Editing a minibinder against aspartate kinase

Target, aspartate kinase: MAITLRPLNGRYAIAQLPPDAPIPSWWDGEGFTALARNDEELTLICPQERVPAGVKSDHDWMCLKFVGPFAFDQAGILLSVIRPLSEDGIGVFVTSTFNTDHLMVKAENRDRALSLLTAAGHNVSTQPH

Starting binder: MLKYKSENGTGYIYEEGKNYNAIYKSKNSLYSLIRPKKKISFKEFVKKAFEFFKELDEIYKKQ

Computed backbone of the complex, before any changes:
């Protein structure tokens, strides 16, 4: 099943804070943001330029937003996108919300990831910001 | 917090503010499933999260 993916402008970081840290004010803003908290860590996703020096982070991620049409359950769409990447050993960071999914891959894997997605039948917009 | 463990990855289900969250960590990837509490019951979310973990487990099992 084919889906359109739209690259978001800019690069993203995955930042790590202690599990009991307050949500920092620098994290939220325009663009894609996400957080996940468990007993071990607070994980924050945002445009990479927002992360202060000294905060542990993994940067240079590109983000692809899932853009319809959705012909079936959203979970099945996500799996059809990640399977070709996973089978080629490409690490991903995925956030699945109620209305849509965001897929992140390291920028160094960009060409490989786009080729695999296109070969799987997905449409990837290449319009830059 | 509920936990799902397999040979290929670990899953966690928990609440954060207005949302239910599920995380699956494999060796090189992390998957986060987030749903507003207003849009899904806890029971339905747990079911969806375990289905999600099982599917991811199968993907990483094949390597």
């Amino acid at each position: 099943m084919a889906i359109t993916l739209r690259p978001l402008n800019g690069r993203y970081a995955i930042a790590q804070l202690p599990p009991d840290a307050p949500i920092p004010s620098w994290w939220d803003g325009e663009g894609f943001t996400a957080l996940a908290r468990n007993d071990e860590e607070l994980t924050l996703i945002c445009p990479q330029e927002r992360v202060p020096a000294g905060v542990k982070s993994d940067h240079d991620w590109m983000c692809l937003k899932f853009v319809g049409p959705f012909a079936f359950d959203q979970a099945g769409i996500l799996l059809s996108v990640i399977r070709p990447l996973s089978e080629d050993g490409i690490g991903v960071f995925v956030t699945s919300t109620f209305n849509t999914d965001h897929l992140m891959v390291k920028a160094e894997n960009r060409d490989r990831a786009l080729s695999l997605l296109t070969a799987a039948g997905h449409n990837v917009s290449t319009q830059p910001h | 917090m509920l936990k799902y463990k397999s040979e290929n990855g670990t899953g966690y289900i928990y609440e954060e503010g207005k949302n239910y969250n599920a995380i699956y960590k494999s060796k090189n990837s992390l998957y986060s499933l987030i749903r507003p509490k207003k849009k899904i019951s806890f029971k339905e979310f747990v079911k969806k999260a375990f289905e999600f973990f099982k599917e991811l487990d199968e993907i990483y099992k094949k390597q």

All structures and binding outcomes here are computed predictions, not measurements.

Round 1. Q: Binder S32, on strand 4, forms backbone hydrogen bonds with target V94 and S96. Would you expect S32→L to loosen the binder's hold? A: No, the predicted hold tightens. Leucine keeps the backbone pairing and also rests against target A36 and T95, probably covering surface that serine is too small to reach. This variant becomes the baseline, the best design so far, on which further edits are made.

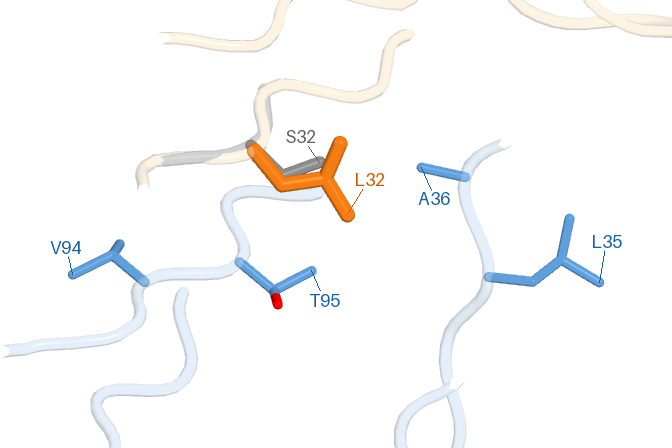
S32→L beside target L35, A36, V94 and T95, with the old side chain gray, the new one orange and target residues blue. Throughout, dashed lines are the polar contacts of just the one model drawn; the text counts only contacts that most of the models share.

Round 2. Q: Binder Y14, on strand 2, lies against target R37 and N38 and hydrogen-bonds to the R37 backbone. Could Y14→F boost affinity? A: No, predicted binding falls sharply, and the baseline stays. The variant has no reliable placement on the target. Phenylalanine lacks only the hydroxyl, which suggests that this group helps position the binder at this stage.

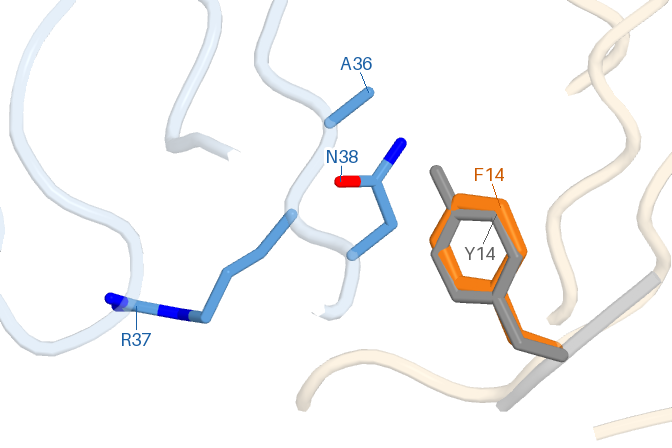
Y14→F with target A36, R37 and N38.

Round 3. Q: Binder K25 forms a salt bridge with target E41, and binder Y31 touches target I82, V92 and V94. Binder E55 meets target L79, while binder Q63 hydrogen-bonds to target S86. Is the binder improved by K25→F, Y31→Q, E55→I and Q63→S together? A: It appears not; modelled binding is much worse, and the edits are dropped. No dependable pose emerges. Putting polar glutamine on a hydrophobic patch is a plausible cause, but no edit is tested alone.

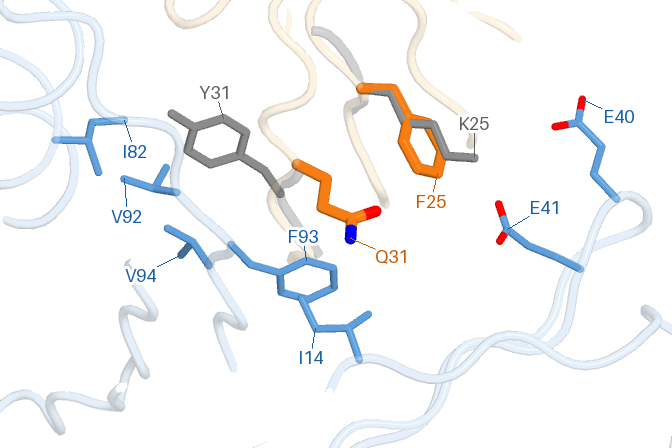
Y31→Q and K25→F, overlaid on the earlier pose, near target E41, I82, V92 and V94.

Round 4. Q: Binder L33, on strand 4, sits against target S96. Is the L33→M variant a stronger binder? A: Yes, it is predicted to be stronger, and it becomes the baseline. Methionine only grazes target S96, so the contacts do not explain the gain.

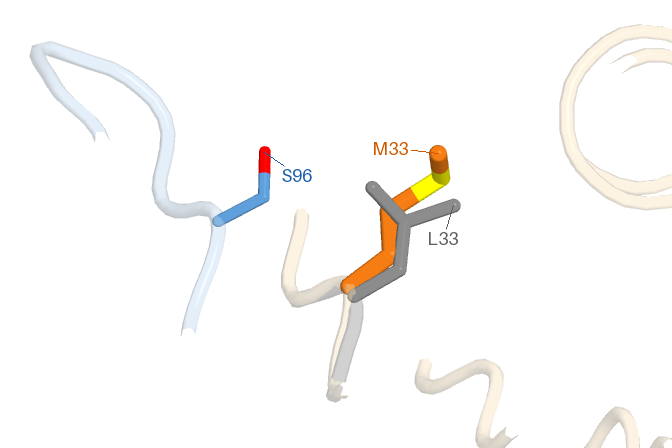
L33→M with target S96.

Round 5. Q: Binder L32 covers target A36 and T95 while pairing with the backbone of target V94 and S96. In your opinion, does L32→F push affinity up or down? A: Far down, in the prediction, so leucine stays. The ring keeps those contacts and also reaches target T43, I45 and F93. More contact need not mean a better fit: the rigid ring may crowd a space that suits leucine.

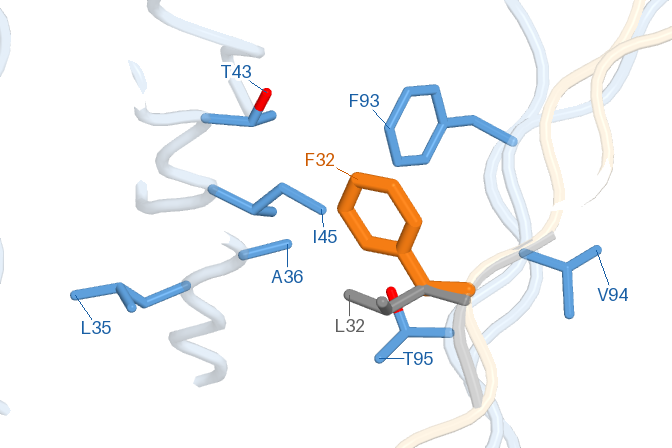
L32→F among target A36, T43, I45, F93 and T95.

Round 6. Q: Binder Y31, on strand 4, rests on target I82, V92 and V94. What happens to binding in the Y31→F variant? A: It is expected to go up, and the edit joins the baseline. Phenylalanine touches the same residues. Their side chains are all nonpolar, so removing the hydroxyl probably spares the cost of burying a polar group without a partner.

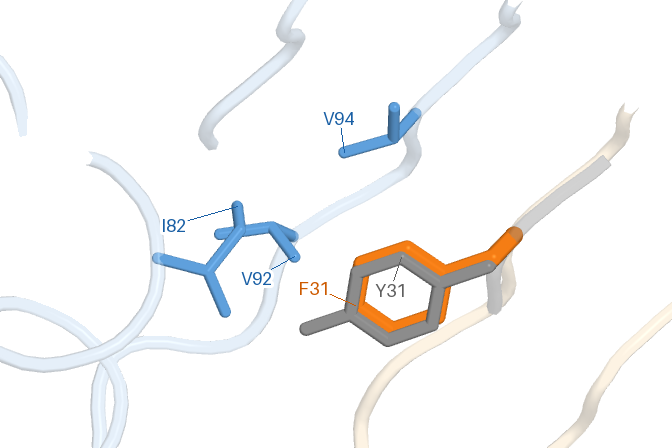
Y31→F with target I82, V92 and V94.

Round 7. Q: Binder L30 pairs with the backbone of target V92 and V94 and touches target F93. Binder K39 and Y60 meet target F98 and S86 respectively, while binder K48 has no lasting contact. Would you expect L30→M, K39→E, K48→L and Y60→F to loosen the hold? A: Yes, the modelled hold loosens, and the baseline stands. Each position keeps its partners, and binder L48 still has none, so the contacts reveal neither the cause nor the edit responsible.

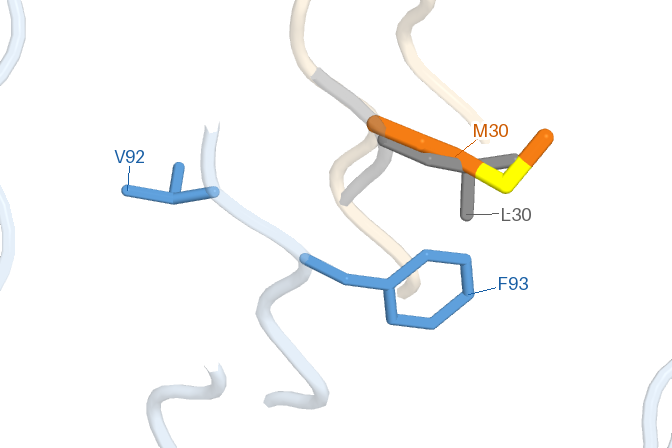
L30→M with target V92 and F93.

Round 8. Q: Binder I34, on strand 4, bonds backbone to backbone with target S96. Could I34→T boost affinity? A: No, it reduces predicted binding and is not kept. Threonine preserves the pairing and adds contact with target T97, so no lost contact accounts for the drop. A short side chain with a hydroxyl near the backbone may fit less well here.

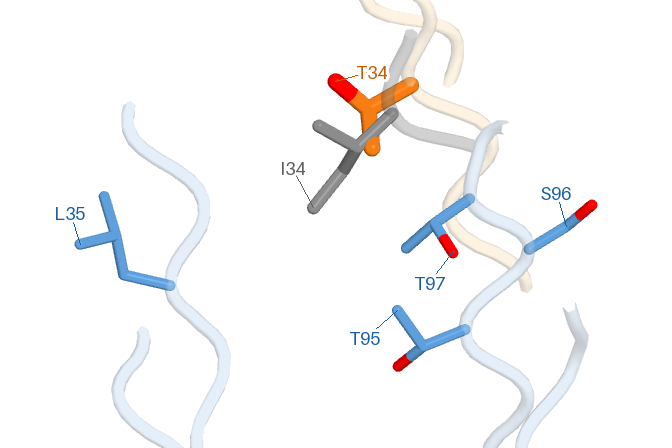
I34→T with target L35, T95, S96 and T97.

Round 9. Q: Binder L56, in the helix, only brushes target L79. Is the binder improved by L56→P? A: It appears not; computed binding worsens greatly, and leucine remains. The variant cannot be placed with confidence. Proline lacks the backbone NH that a helix needs, so it probably distorts the segment facing target L78, L79 and I82.

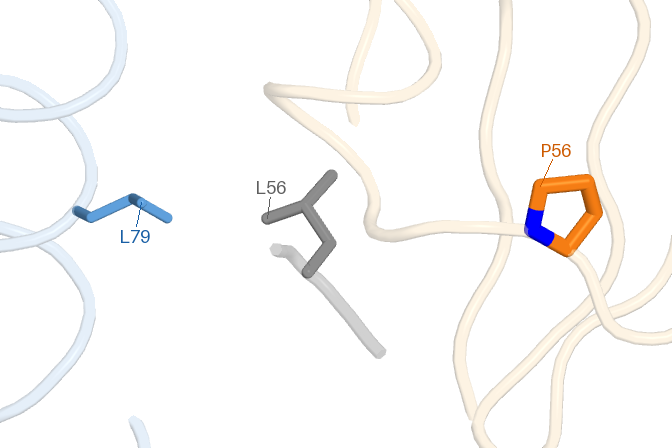
L56→P, overlaid on the earlier pose, beside target L79.

Round 10. Q: Binder I34 still pairs with target S96 through its backbone. Is the I34→F variant a stronger binder? A: No, it is predicted to be far weaker, and the baseline is unchanged. There is no trustworthy pose to read contacts from, but a bulky ring may keep the paired strands from closing together.

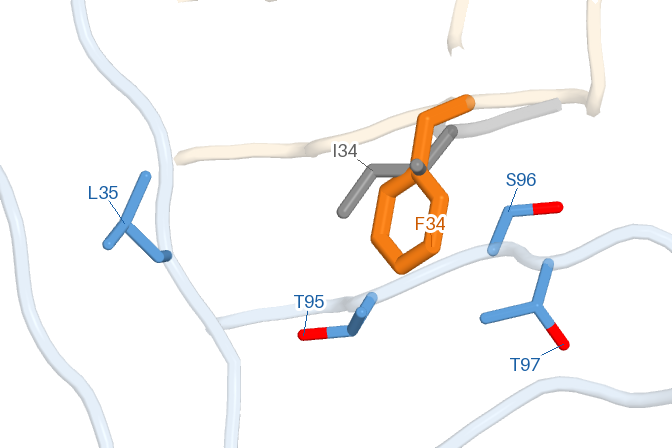
I34→F with target L35, T95, S96 and T97.

Round 11. Q: Binder I59, in the helix, nestles against target L79 and I82. Would you say I59→Y pushes affinity up or down? A: Steeply down, according to the prediction, so the edit is discarded. The binding arrangement becomes uncertain. Tyrosine is larger and has a polar tip, and it may not fit where the hydrophobic faces of the helices meet.

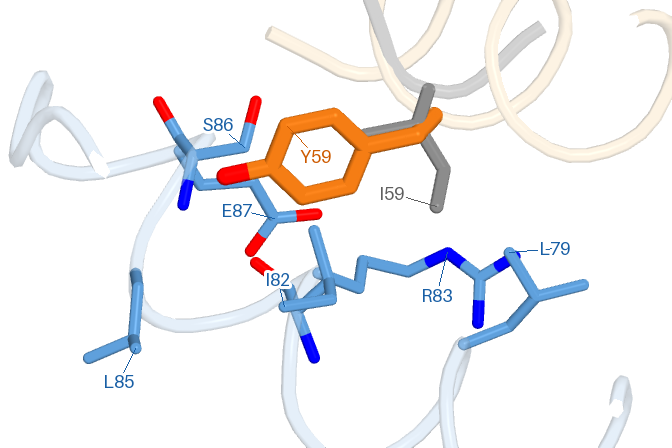
I59→Y, overlaid on the earlier pose, near target L79, I82, R83 and S86.

Round 12. Q: With binder I59 again lying against target L79 and I82, what happens to binding in the I59→T variant? A: It is expected to drop greatly, and isoleucine stays. No convincing complex forms in the model. Threonine branches like isoleucine but is smaller and polar; taken with tyrosine, it suggests that this site needs a hydrophobic side chain of medium size.

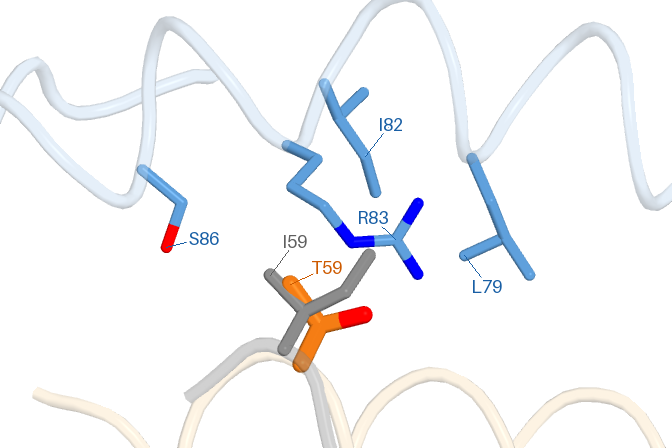
I59→T with target L79, I82, R83 and S86.

Round 13. Q: Binder N28 hydrogen-bonds to the target G89 backbone and touches target G91. Binder L32 covers target A36 and T95, binder M33 grazes target S96, and binder V46 makes no regular contact. Would you expect N28→H, L32→S, M33→I and V46→A to loosen the hold? A: Yes, the predicted hold loosens greatly, and none is kept. The pose is unreliable. Undoing the gain of round 1 probably contributes, though the effects cannot be separated.

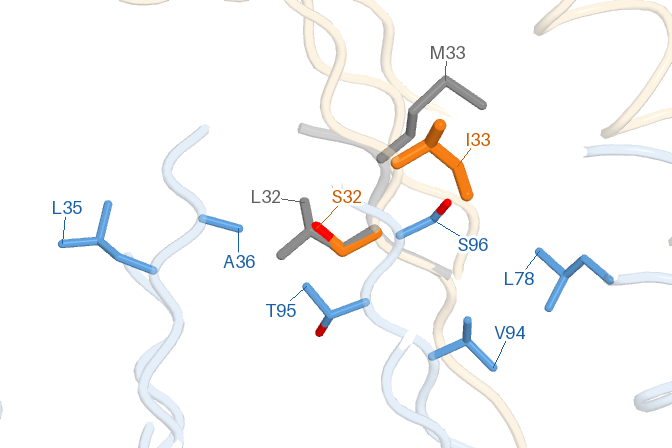
L32→S and M33→I near target A36, L78, V94, T95 and S96.

Round 14. Q: Binder Y60, late in the helix, leans on target S86. Could Y60→E boost affinity? A: No, modelled binding is much reduced, so tyrosine remains. Glutamate gains a hydrogen bond to target S86, but binder N28 loses its bond to target G89 and its contact with target G91. The ring may help seat this end of the binder in a way that a flexible, charged side chain cannot.

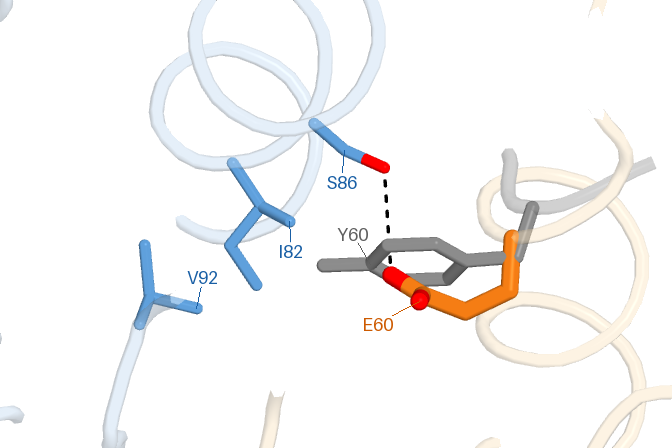
Y60→E with target I82, S86 and V92.

Round 15. Q: Binder I34 holds target S96 by backbone hydrogen bonding. Is the binder improved by I34→Q? A: It appears not; predicted binding hardly changes, and the baseline keeps isoleucine. Glutamine retains the pairing and adds a hydrogen bond to the target L35 backbone. That bond may just repay the cost of drawing an amide out of water, with glutamine having a reach that threonine lacks and a flexibility that phenylalanine lacks.

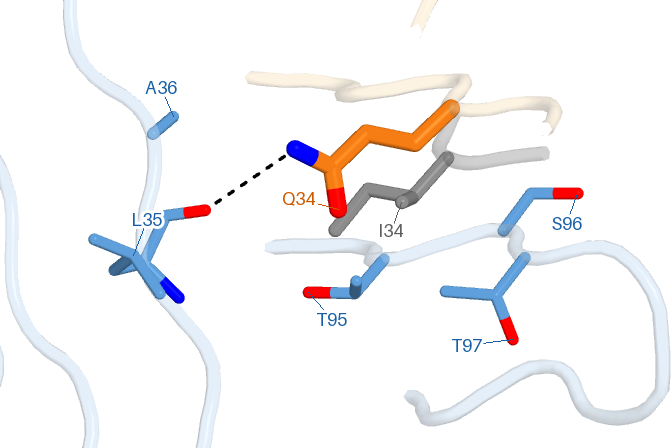
I34→Q with target L35, A36, T95, S96 and T97.

Round 16. Q: Binder E55, in the helix, lies against target L79. Is the E55→G variant a stronger binder? A: No, it is predicted to bind about as well, and it is not adopted. Glycine scarcely reaches target L79, and the salt bridge from binder K25 to target E41 disappears. Neither interaction seems to contribute much.

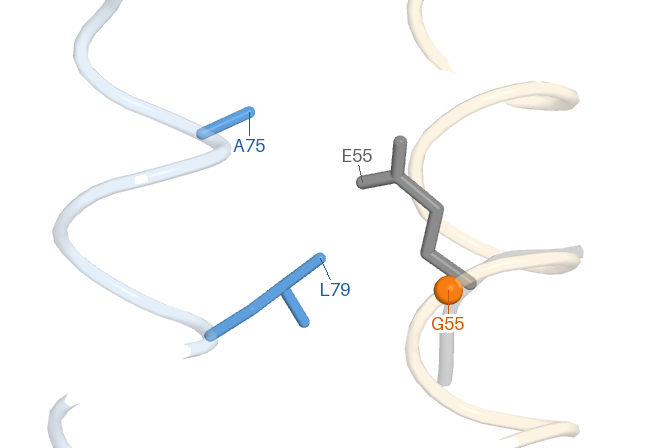
E55→G with target A75 and L79.

Round 17. Q: Binder M33 lightly touches target S96, while binder N21, on strand 3, and the binder's loop residues S26 and K38 have no persistent target contact. Do you think N21→T, S26→A, M33→I and K38→E push affinity up or down? A: Up, in the prediction, and all four enter the baseline. Isoleucine also just skims target S96, and the others still lack steady partners, so the contacts leave the gain unexplained. Threonine and isoleucine favor strands and might steady the fold, but no single edit can take the credit.

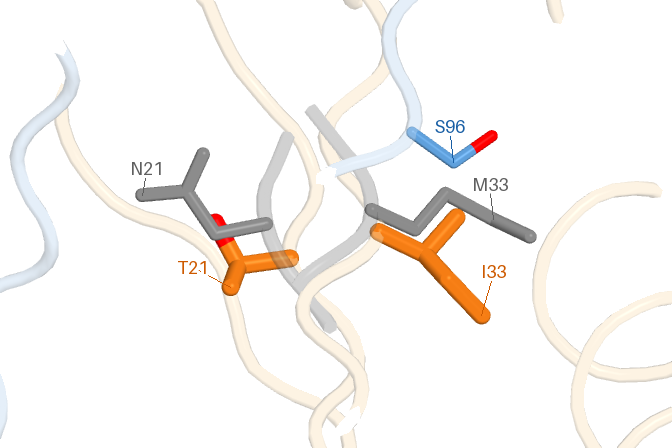
M33→I and N21→T, shown with target S96.

Round 18. Q: Binder E16 forms a salt bridge and a hydrogen bond with target R37, and binder I34 pairs with target S96. Binder R35 hydrogen-bonds to target S96 and T97 and, like binder P36, touches target F98. What happens to binding with E16→Q, I34→T, R35→Y and P36→W? A: It is predicted to fall a long way, and the baseline holds. Binder Q16 only brushes target L35, A36 and R37, and binder W36 has no stable contact. Binder T34 keeps its pairing, while binder Y35 still touches target T97 and F98 but hydrogen-bonds to the target F72 backbone instead. Binder I33 settles onto target S96, and binder Y14 leaves target N38. The lost polar bonds may add to the cost that I34→T shows alone.

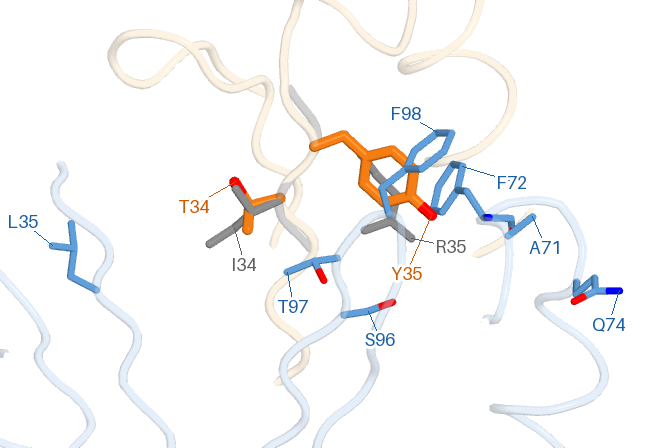
R35→Y and I34→T near target L35, F72, S96, T97 and F98.

The best design is the baseline from round 17, carrying N21→T, S26→A, Y31→F, S32→L, L33→I and K38→E. It has a confidently modelled interface and is predicted to bind far better than the starting binder.

Final binder: MLKYKSENGTGYIYEEGKNYTAIYKAKNSLFLIIRPKEKISFKEFVKKAFEFFKELDEIYKKQ

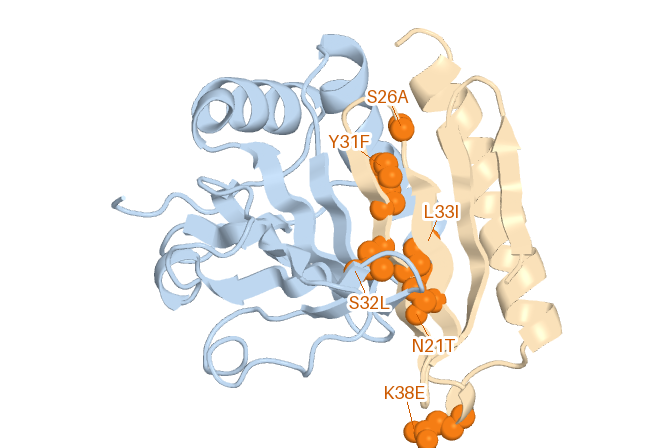
The final complex, with the target pale blue, the binder pale orange and side chains that differ from the start as orange spheres.

The predictions favor a binder whose residues 30, 32 and 34 pair through their backbones with target V92, V94 and S96. Along this strand, they prefer a nonpolar ring at binder position 31, facing target I82, V92 and V94, and leucine over serine or phenylalanine at 32, facing target A36 and T95. Binder position 34 accepts isoleucine or glutamine. In the binder's helix, they favor isoleucine at 59 against target L79 and I82, and tyrosine over glutamate at 60, while the side chain at 55 seems to matter little.

Around this core, the best model keeps binder Y14 and E16 at target R37, although the Y14 hydrogen bond is no longer seen. It also keeps binder N28 at target G89, and binder R35 and P36 beside target F98. Of these binder residues, only Y14 is tested alone. The predictions argue against phenylalanine at binder positions 14, 32 or 34, threonine at 34 or 59, tyrosine at 59, and proline within the helix at 56.